Sequence edits to a minibinder against NEURL4

A loop tyrosine, offering an aromatic ring for packing and a hydroxyl for hydrogen bonding, marks the surface of human Neuralized-like protein 4 (NEURL4) considered here. An 83-residue helical minibinder was edited against this target, with each variant made from the best design so far. All structures and all statements about binding came from computation, and none from experiment.

Target sequence: TLEFLENHGKNILLSNGNRTATRVASYNQGIVVINQPLVPQLLVQVRIDFLNRQWTSSLVLGVITCAPERLNFPASACALKRAAWLLRGRGVFHNGLKICEKFGPNLDTCPEGTILGLRLDSSGGLHLHVNGVDQGVAVPDVPQPCHALVDLYGQCEQVTIVNP

Starting binder sequence: SKEDLAKKLIELYKKALELVEKGASEEEIRKLLEEVVKIAEELGDEYLIDFAKLALEWFEDGDLDELRYYIELALEYAEELLE

Here is the predicted structure of the unmutated complex.
């Protein structure tokens, strides 16, 4: 069963059997990680439940390739300098460096109710899904094992893991 | 003291991130980032100075994603210095 890992950002409160993450303070410290590594037949999906449009940017999605149980999370996912591949806004980032300026839709504009998905293909390519539609390969060869990560950043105050 | 300066730097960076996320005026954000550069230079730490100057450069280029990124890196580094 997919759940958010108990090791998470300081401002996160887990609920709904650890399937819902809520950022209860500020605009950051909201990193959560899915408890199972990605494998080719696994689509990890989260629904955006609540947004606060007071903030200008929104959630970050991605994967980490190091062991998540011992990771000391920074204030935001974009500060991860090792073993991280992230989708932020329209860009793709590897270990904090932008490697693609524009991929897929702008995550900062996704409304409440949007279902965002991550999966690996058989070649190790990381795919983004938006409301069930595959947006293509964001990262062509992600090392395994890796875990899906969501940073409830800025606008994004609550997400829930949903079944495909 | 160096510890007091580092704590001030951290406070300024946190405020800068908040202002960026709230969409505060460019002048308000610029003023704060310029003060960050001054404090980083007073501390004399080459990495803090580089982070501060890069943050200001990304702000001037209008790339808020990179600005947020470098502020977060600077915070992580500065907080490690206090530990």
């Amino acid at each position: 069963t997919l759940e958010f890992l108990e090791n998470h950002g300081k401002n996160i409160l887990l609920s709904n059997g650890n399937r819902t993450a809520t950022r209860v303070a500020s605009y950051n410290q909201g990193i959560v990680v899915i408890n199972q590594p990605l494998v080719p037949q696994l689509l990890v999906q989260v629904r955006i439940d609540f947004l606060n449009r007071q903030w200008t940017s929104s959630l970050v999605l991605g994967v980490i390739t190091c062991a998540p149980e011992r990771l000391n999370f920074p204030a935001s996912a974009c500060a991860l300098k090792r073993a991280a591949w992230l989708l932020r806004g329209r860009g793709v980032f590897h270990n904090g460096l932008k490697i693609c300026e524009k991929f897929g839709p702008n995550l900062d504009t996704c409304p409440e109710g949007t279902i965002l998905g991550l999966r690996l293909d058989s070649s190790g390519g990381l795919h983004l899904h938006v409301n069930g539609v595959d947006q293509g390969v964001a990262v062509p060869d992600v090392p395994q094992p890796c875990h899906a990560l969501v940073d409830l950043y800025g606008q994004c105050e609550q997400v829930t893991i949903v079944n495909p | 003291s160096k510890e007091d300066l580092a704590k001030k730097l951290i406070e300024l960076y946190k405020k800068a991130l908040e202002l960026v996320e709230k969409g505060a005026s460019e002048e308000e954000i610029r003023k704060l980032l310029e003060e960050v550069v001054k404090i980083a230079e007073e501390l004399g730490d080459e990495y803090l100075i580089d982070f501060a100057k890069l943050a200001l450069e990304w702000f001037e280029d209008g790339d808020l994603d990179e600005l947020r990124y470098y502020i977060e890196l600077a915070l992580e580094y500065a907080e490690e210095l206090l530990e």

The tyrosine, target Y153, shared this surface with Y27 and W55 in loops, C78 and A79 in a helix, and the basic residues K81, R88 and K98. The starting binder could not be placed reliably on the target. All edited positions below belong to the binder.

1. E to L at position 66 and Y to F at position 69, both in helix 4, gave a variant as poor by the score as the start. Removing a charge and a hydroxyl made the helix more hydrophobic, but no dependable binding mode emerged, so there were no contacts to compare. The starting design was retained.

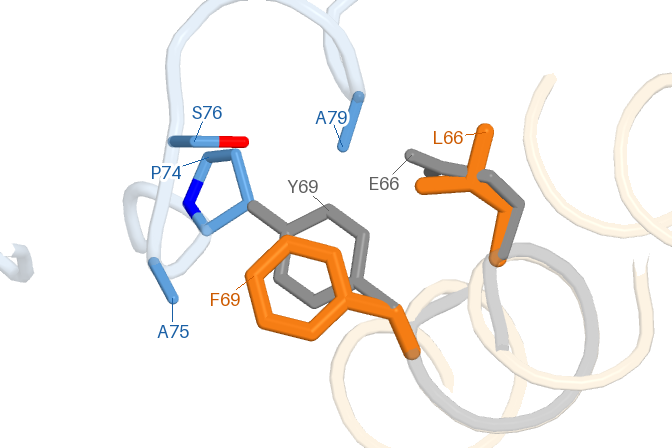
E to L at position 66 and Y to F at position 69 near target P74, A75, S76 and A79, with the old binder laid onto the new pose, old side chains in gray, new ones in orange and target residues in blue. Each close-up shows one of several predicted models, with close polar atoms joined by dashes; the text follows the consensus of the predictions, so the two can differ.

2. E to L at position 66 with Y to L at position 69 left predicted binding equally poor. With an aliphatic side chain in place of the aromatic ring, the binder's placement remained uncertain. Neither edit was kept.

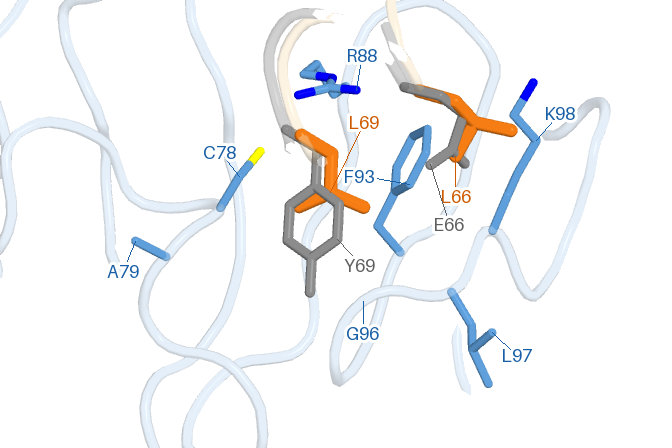
E to L at position 66 and Y to L at position 69, with target residues including C78, A79, R88 and L97.

3. E to L at position 46 and F to Y at position 51, both in helix 3, were predicted to stabilize the complex greatly. The binder now took up a well-defined position. Its L46 lay against target Y27, W55 and Y153 and made backbone hydrogen bonds to T56 and Y153, while its Y51 touched target C78 and hydrogen-bonded to R88. Leucine probably suited the aromatic cluster better than a charged glutamate, and tyrosine supplied a hydroxyl that phenylalanine lacked. Neither edit was tested alone, so their contributions could not be separated. Both were carried forward.

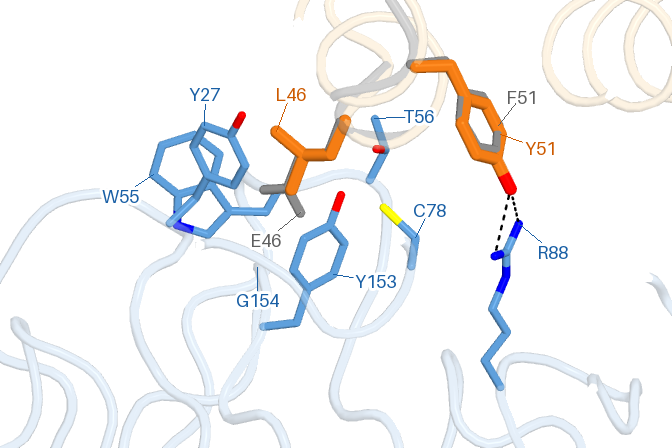
E to L at position 46 and F to Y at position 51 near target Y27, W55, C78, R88 and Y153, with the old binder laid onto the new pose.

4. With D to W at position 50, E to W at position 66 and L to H at position 73, the modelled interface deteriorated sharply. Binder D50 had hydrogen-bonded to target Y27, S76 and Y153, binder E66 had formed a salt bridge with target K81, and binder L73 had rested on target G96. The variant had no reliable placement. Bulky tryptophans probably could not replace the polar interactions of the two carboxylates, although no single edit could be blamed. All three were discarded.

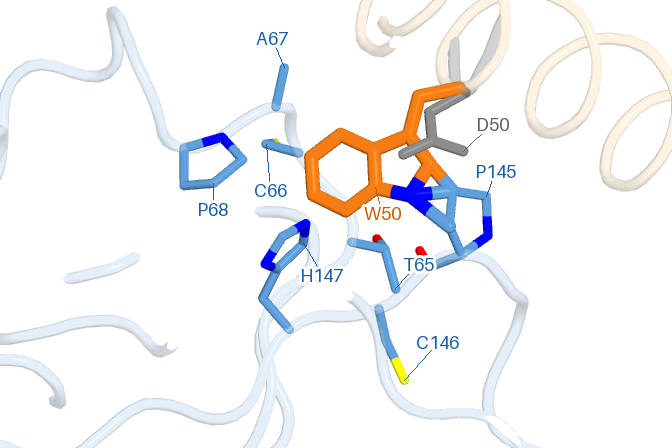
D to W at position 50 near target C66, P68, P145 and H147, with the old binder laid onto the new pose.

5. A variant combining L to R at position 46, Y to S at position 47, Y to E at position 51, E to K at position 66 and Y to W at position 69 was predicted to bind far worse. It lost the defined binding mode. Besides replacing L46 and Y51, the edits removed binder Y47 from against target S57, C78, R88 and Y153. They also replaced binder Y69, which had leaned on target K81 and hydrogen-bonded to the backbone of N95 and G96. Lost packing and a positive charge at the position that had paired with K81 were plausible causes. Variant 3 remained the best design so far.

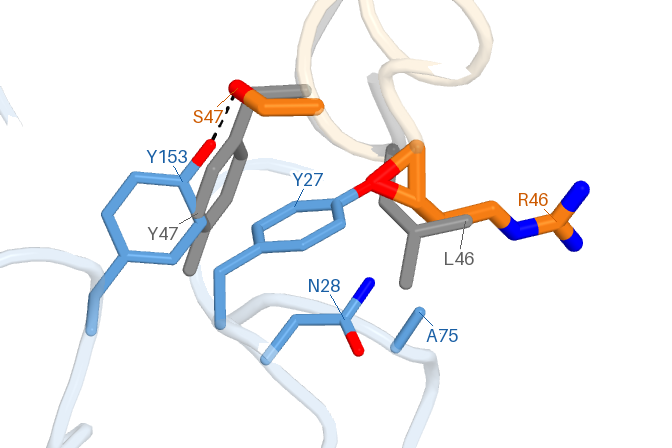
L to R at position 46 and Y to S at position 47 near target Y27, N28, A75 and Y153, with the old binder laid onto the new pose.

6. W to E at position 58, D to R at position 61, E to D at position 66, E to Q at position 72 and E to M at position 76 together were slightly superior by the score. Only position 66 engaged the target consistently, and the shorter aspartate preserved the salt bridge with K81. The contacts did not explain the small gain. All five edits were carried forward.

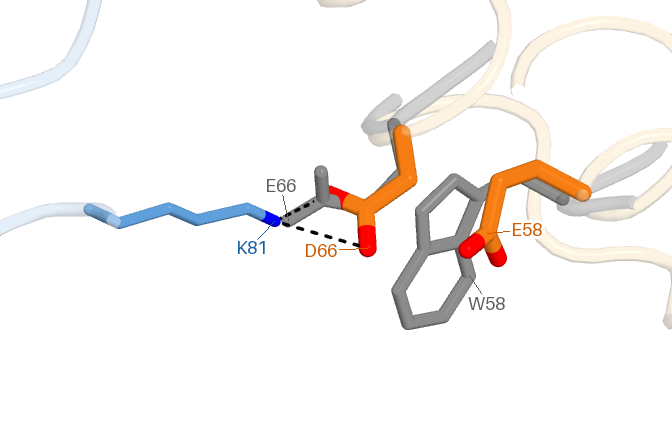
E to D at position 66 and W to E at position 58, with target K81.

7. E to K at positions 41 and 79 left predicted binding about the same. These sites, in helices 2 and 4, made no lasting contact with the target with either charge. Elsewhere, binder Y47 gained a hydrogen bond to target R88 without evident benefit. Variant 6 was retained.

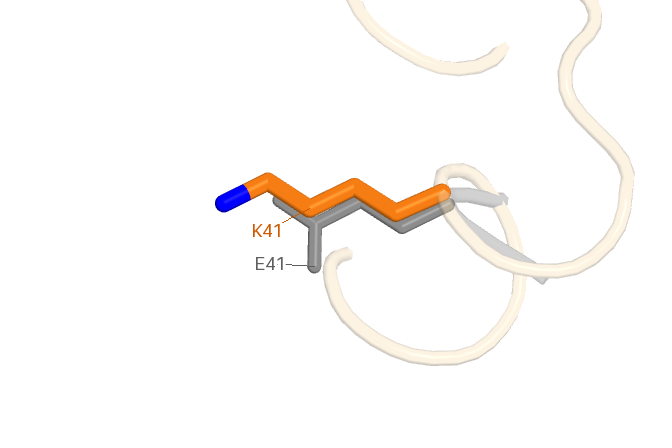
E to K at position 41, with no target residue close enough to be drawn.

8. V to L at position 20 and Q to K at position 72 made no appreciable difference by the score. Neither the helix 1 site nor the helix 4 site engaged the target steadily before or after, consistent with the neutral result. The edits were not kept.

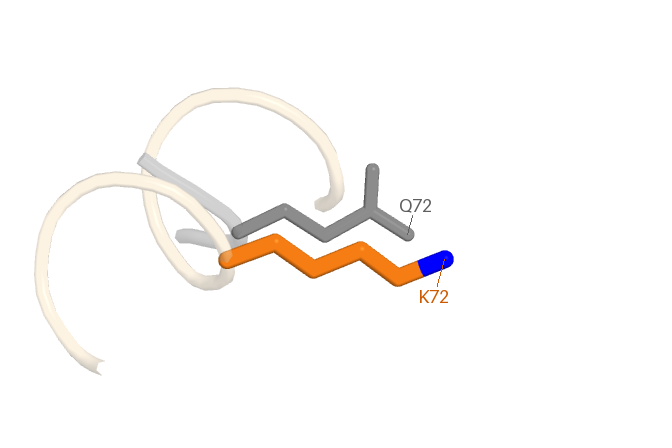
Q to K at position 72, with no target residue near enough to be shown.

9. L to I at position 46 was predicted to bind about as well as the best design so far. Isoleucine kept the packing against target Y27, W55 and Y153 and the backbone hydrogen bonds to T56 and Y153. It also reached target S57, and binder D45 came against target T56. The aromatic cluster thus appeared to accept either branched hydrophobic side chain. Leucine was retained.

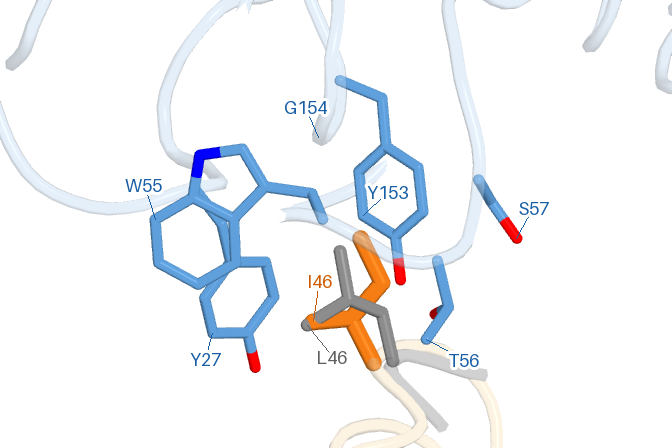
L to I at position 46, with target Y27, W55, T56, S57 and Y153.

10. After E to K at position 41, L to S at position 43 and M to L at position 76, the modelled interface neither improved nor deteriorated. The two helix 2 sites still lacked steady contacts, and binder L76 only grazed target L97, where methionine had made no persistent contact. New hydrogen bonds from binder Y47 to target R88 and from binder Y70 to the backbone of target A79 brought no net advantage. The variant was set aside.

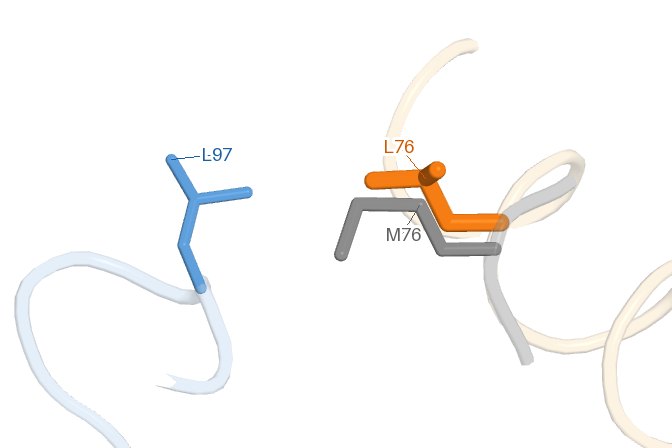
M to L at position 76, with target L97.

11. E to K at position 41 and L to S at position 43, this time on their own, left the predicted stability of the complex essentially unchanged. Neither the old nor the new side chains held a contact with the target. Variant 6 remained the best design so far.

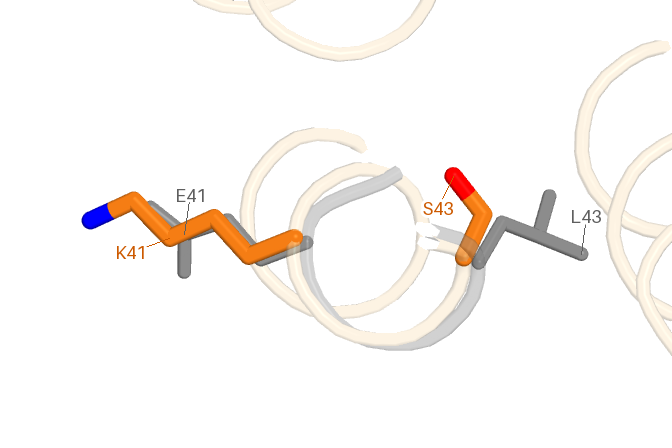
E to K at position 41 and L to S at position 43, with no target residue close enough to be drawn.

12. L to T at position 43, Q to K at position 72 and E to K at position 83 were predicted to stabilize the complex slightly. Binder K72 brushed target L97, whereas glutamine had had no steady partner. Position 43 and the terminal position 83 stayed out of the interface. So light a contact hardly explained the gain, particularly as the same lysine had been part of neutral variant 8. All three edits were carried forward.

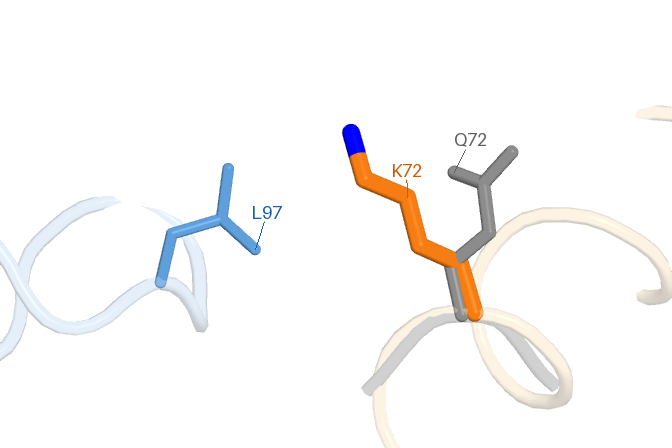
Q to K at position 72, with target L97.

13. Y to E at position 47, in helix 3, was far inferior by the score. The glutamate formed a salt bridge with target R88 and still lay against R88 and Y153, but the tyrosine's contacts with S57 and C78 disappeared. Binder D50 also lost its hydrogen bond to target S76, binder Y51 its bond to R88, and binder L54 its contact with A79. New contacts from binder Y69 to target L80 and G96, and from binder M76 to target F93, did not compensate. This isolated edit suggested that the ring helped seat helix 3 in a way that a charge pair could not. It was discarded.

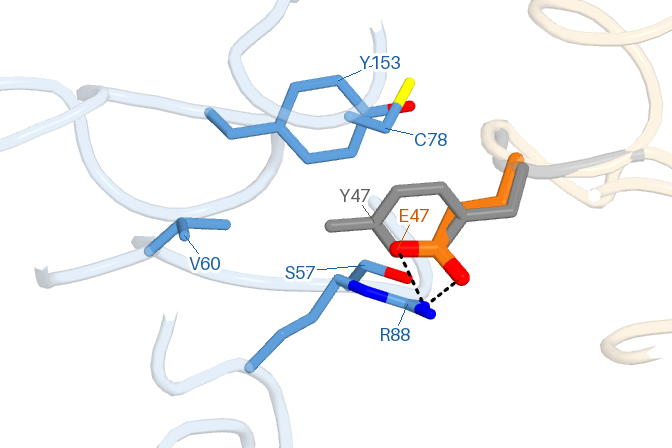
Y to E at position 47, with target S57, V60, C78, R88 and Y153.

14. E to K at position 42, M to L at position 76 and E to K at position 79 gave about the same predicted binding. In the best design so far, binder M76 had come to rest against target L97, and leucine reached that residue only marginally. Positions 42 and 79 had no consistent target partner in either design. The edits were not kept.

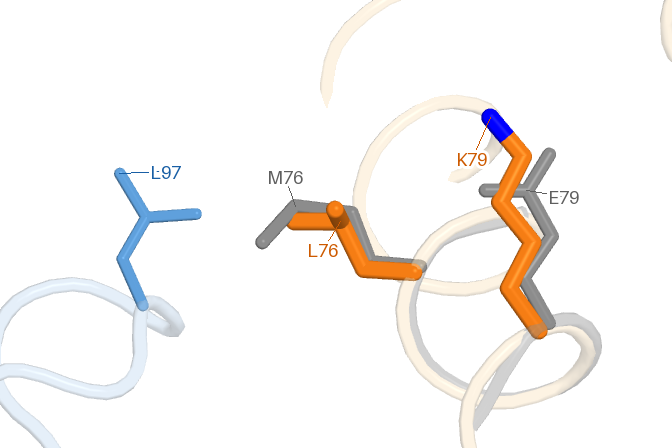
M to L at position 76 and E to K at position 79, with target L97.

Variant 12 was the best design overall, combining the edits of variants 3, 6 and 12. Its interface was modelled with confidence, and it was predicted to bind far better than the start.

Final binder sequence: SKEDLAKKLIELYKKALELVEKGASEEEIRKLLEEVVKIAEETGDLYLIDYAKLALEEFERGDLDDLRYYIKLALMYAEELLK

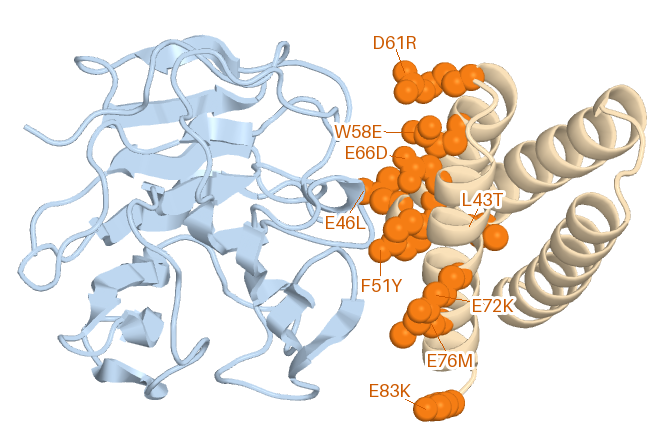
The whole final complex, with the target in pale blue, the binder in pale orange and side chains that differ from the start as orange spheres.

The predictions favored an interface built around binder helix 3. Position 46 suited leucine or isoleucine against target Y27, W55 and Y153. Position 47 favored tyrosine over glutamate, with the ring spanning target S57, C78, R88 and Y153. Aspartate at 50 hydrogen-bonded to target Y27, S76 and Y153, tyrosine at 51 reached C78 and R88, and leucine at 54 covered A79. Positions 50 and 51 were edited only in combinations, and 54 was never varied.

Helix 4 added an acidic residue at 66 and a tyrosine at 69 beside target K81, with hydrophobic side chains at 73 and 76 against target G96 and L97. Binder E80, also untested, paired with target K98 but lay near the like charge of E101. The predictions argued against trading the ring at 47 for a negative charge, and against combinations that put bulky residues at 50 and 66 or charged ones at 46 and 51. Edits away from the interface changed predicted binding slightly at most.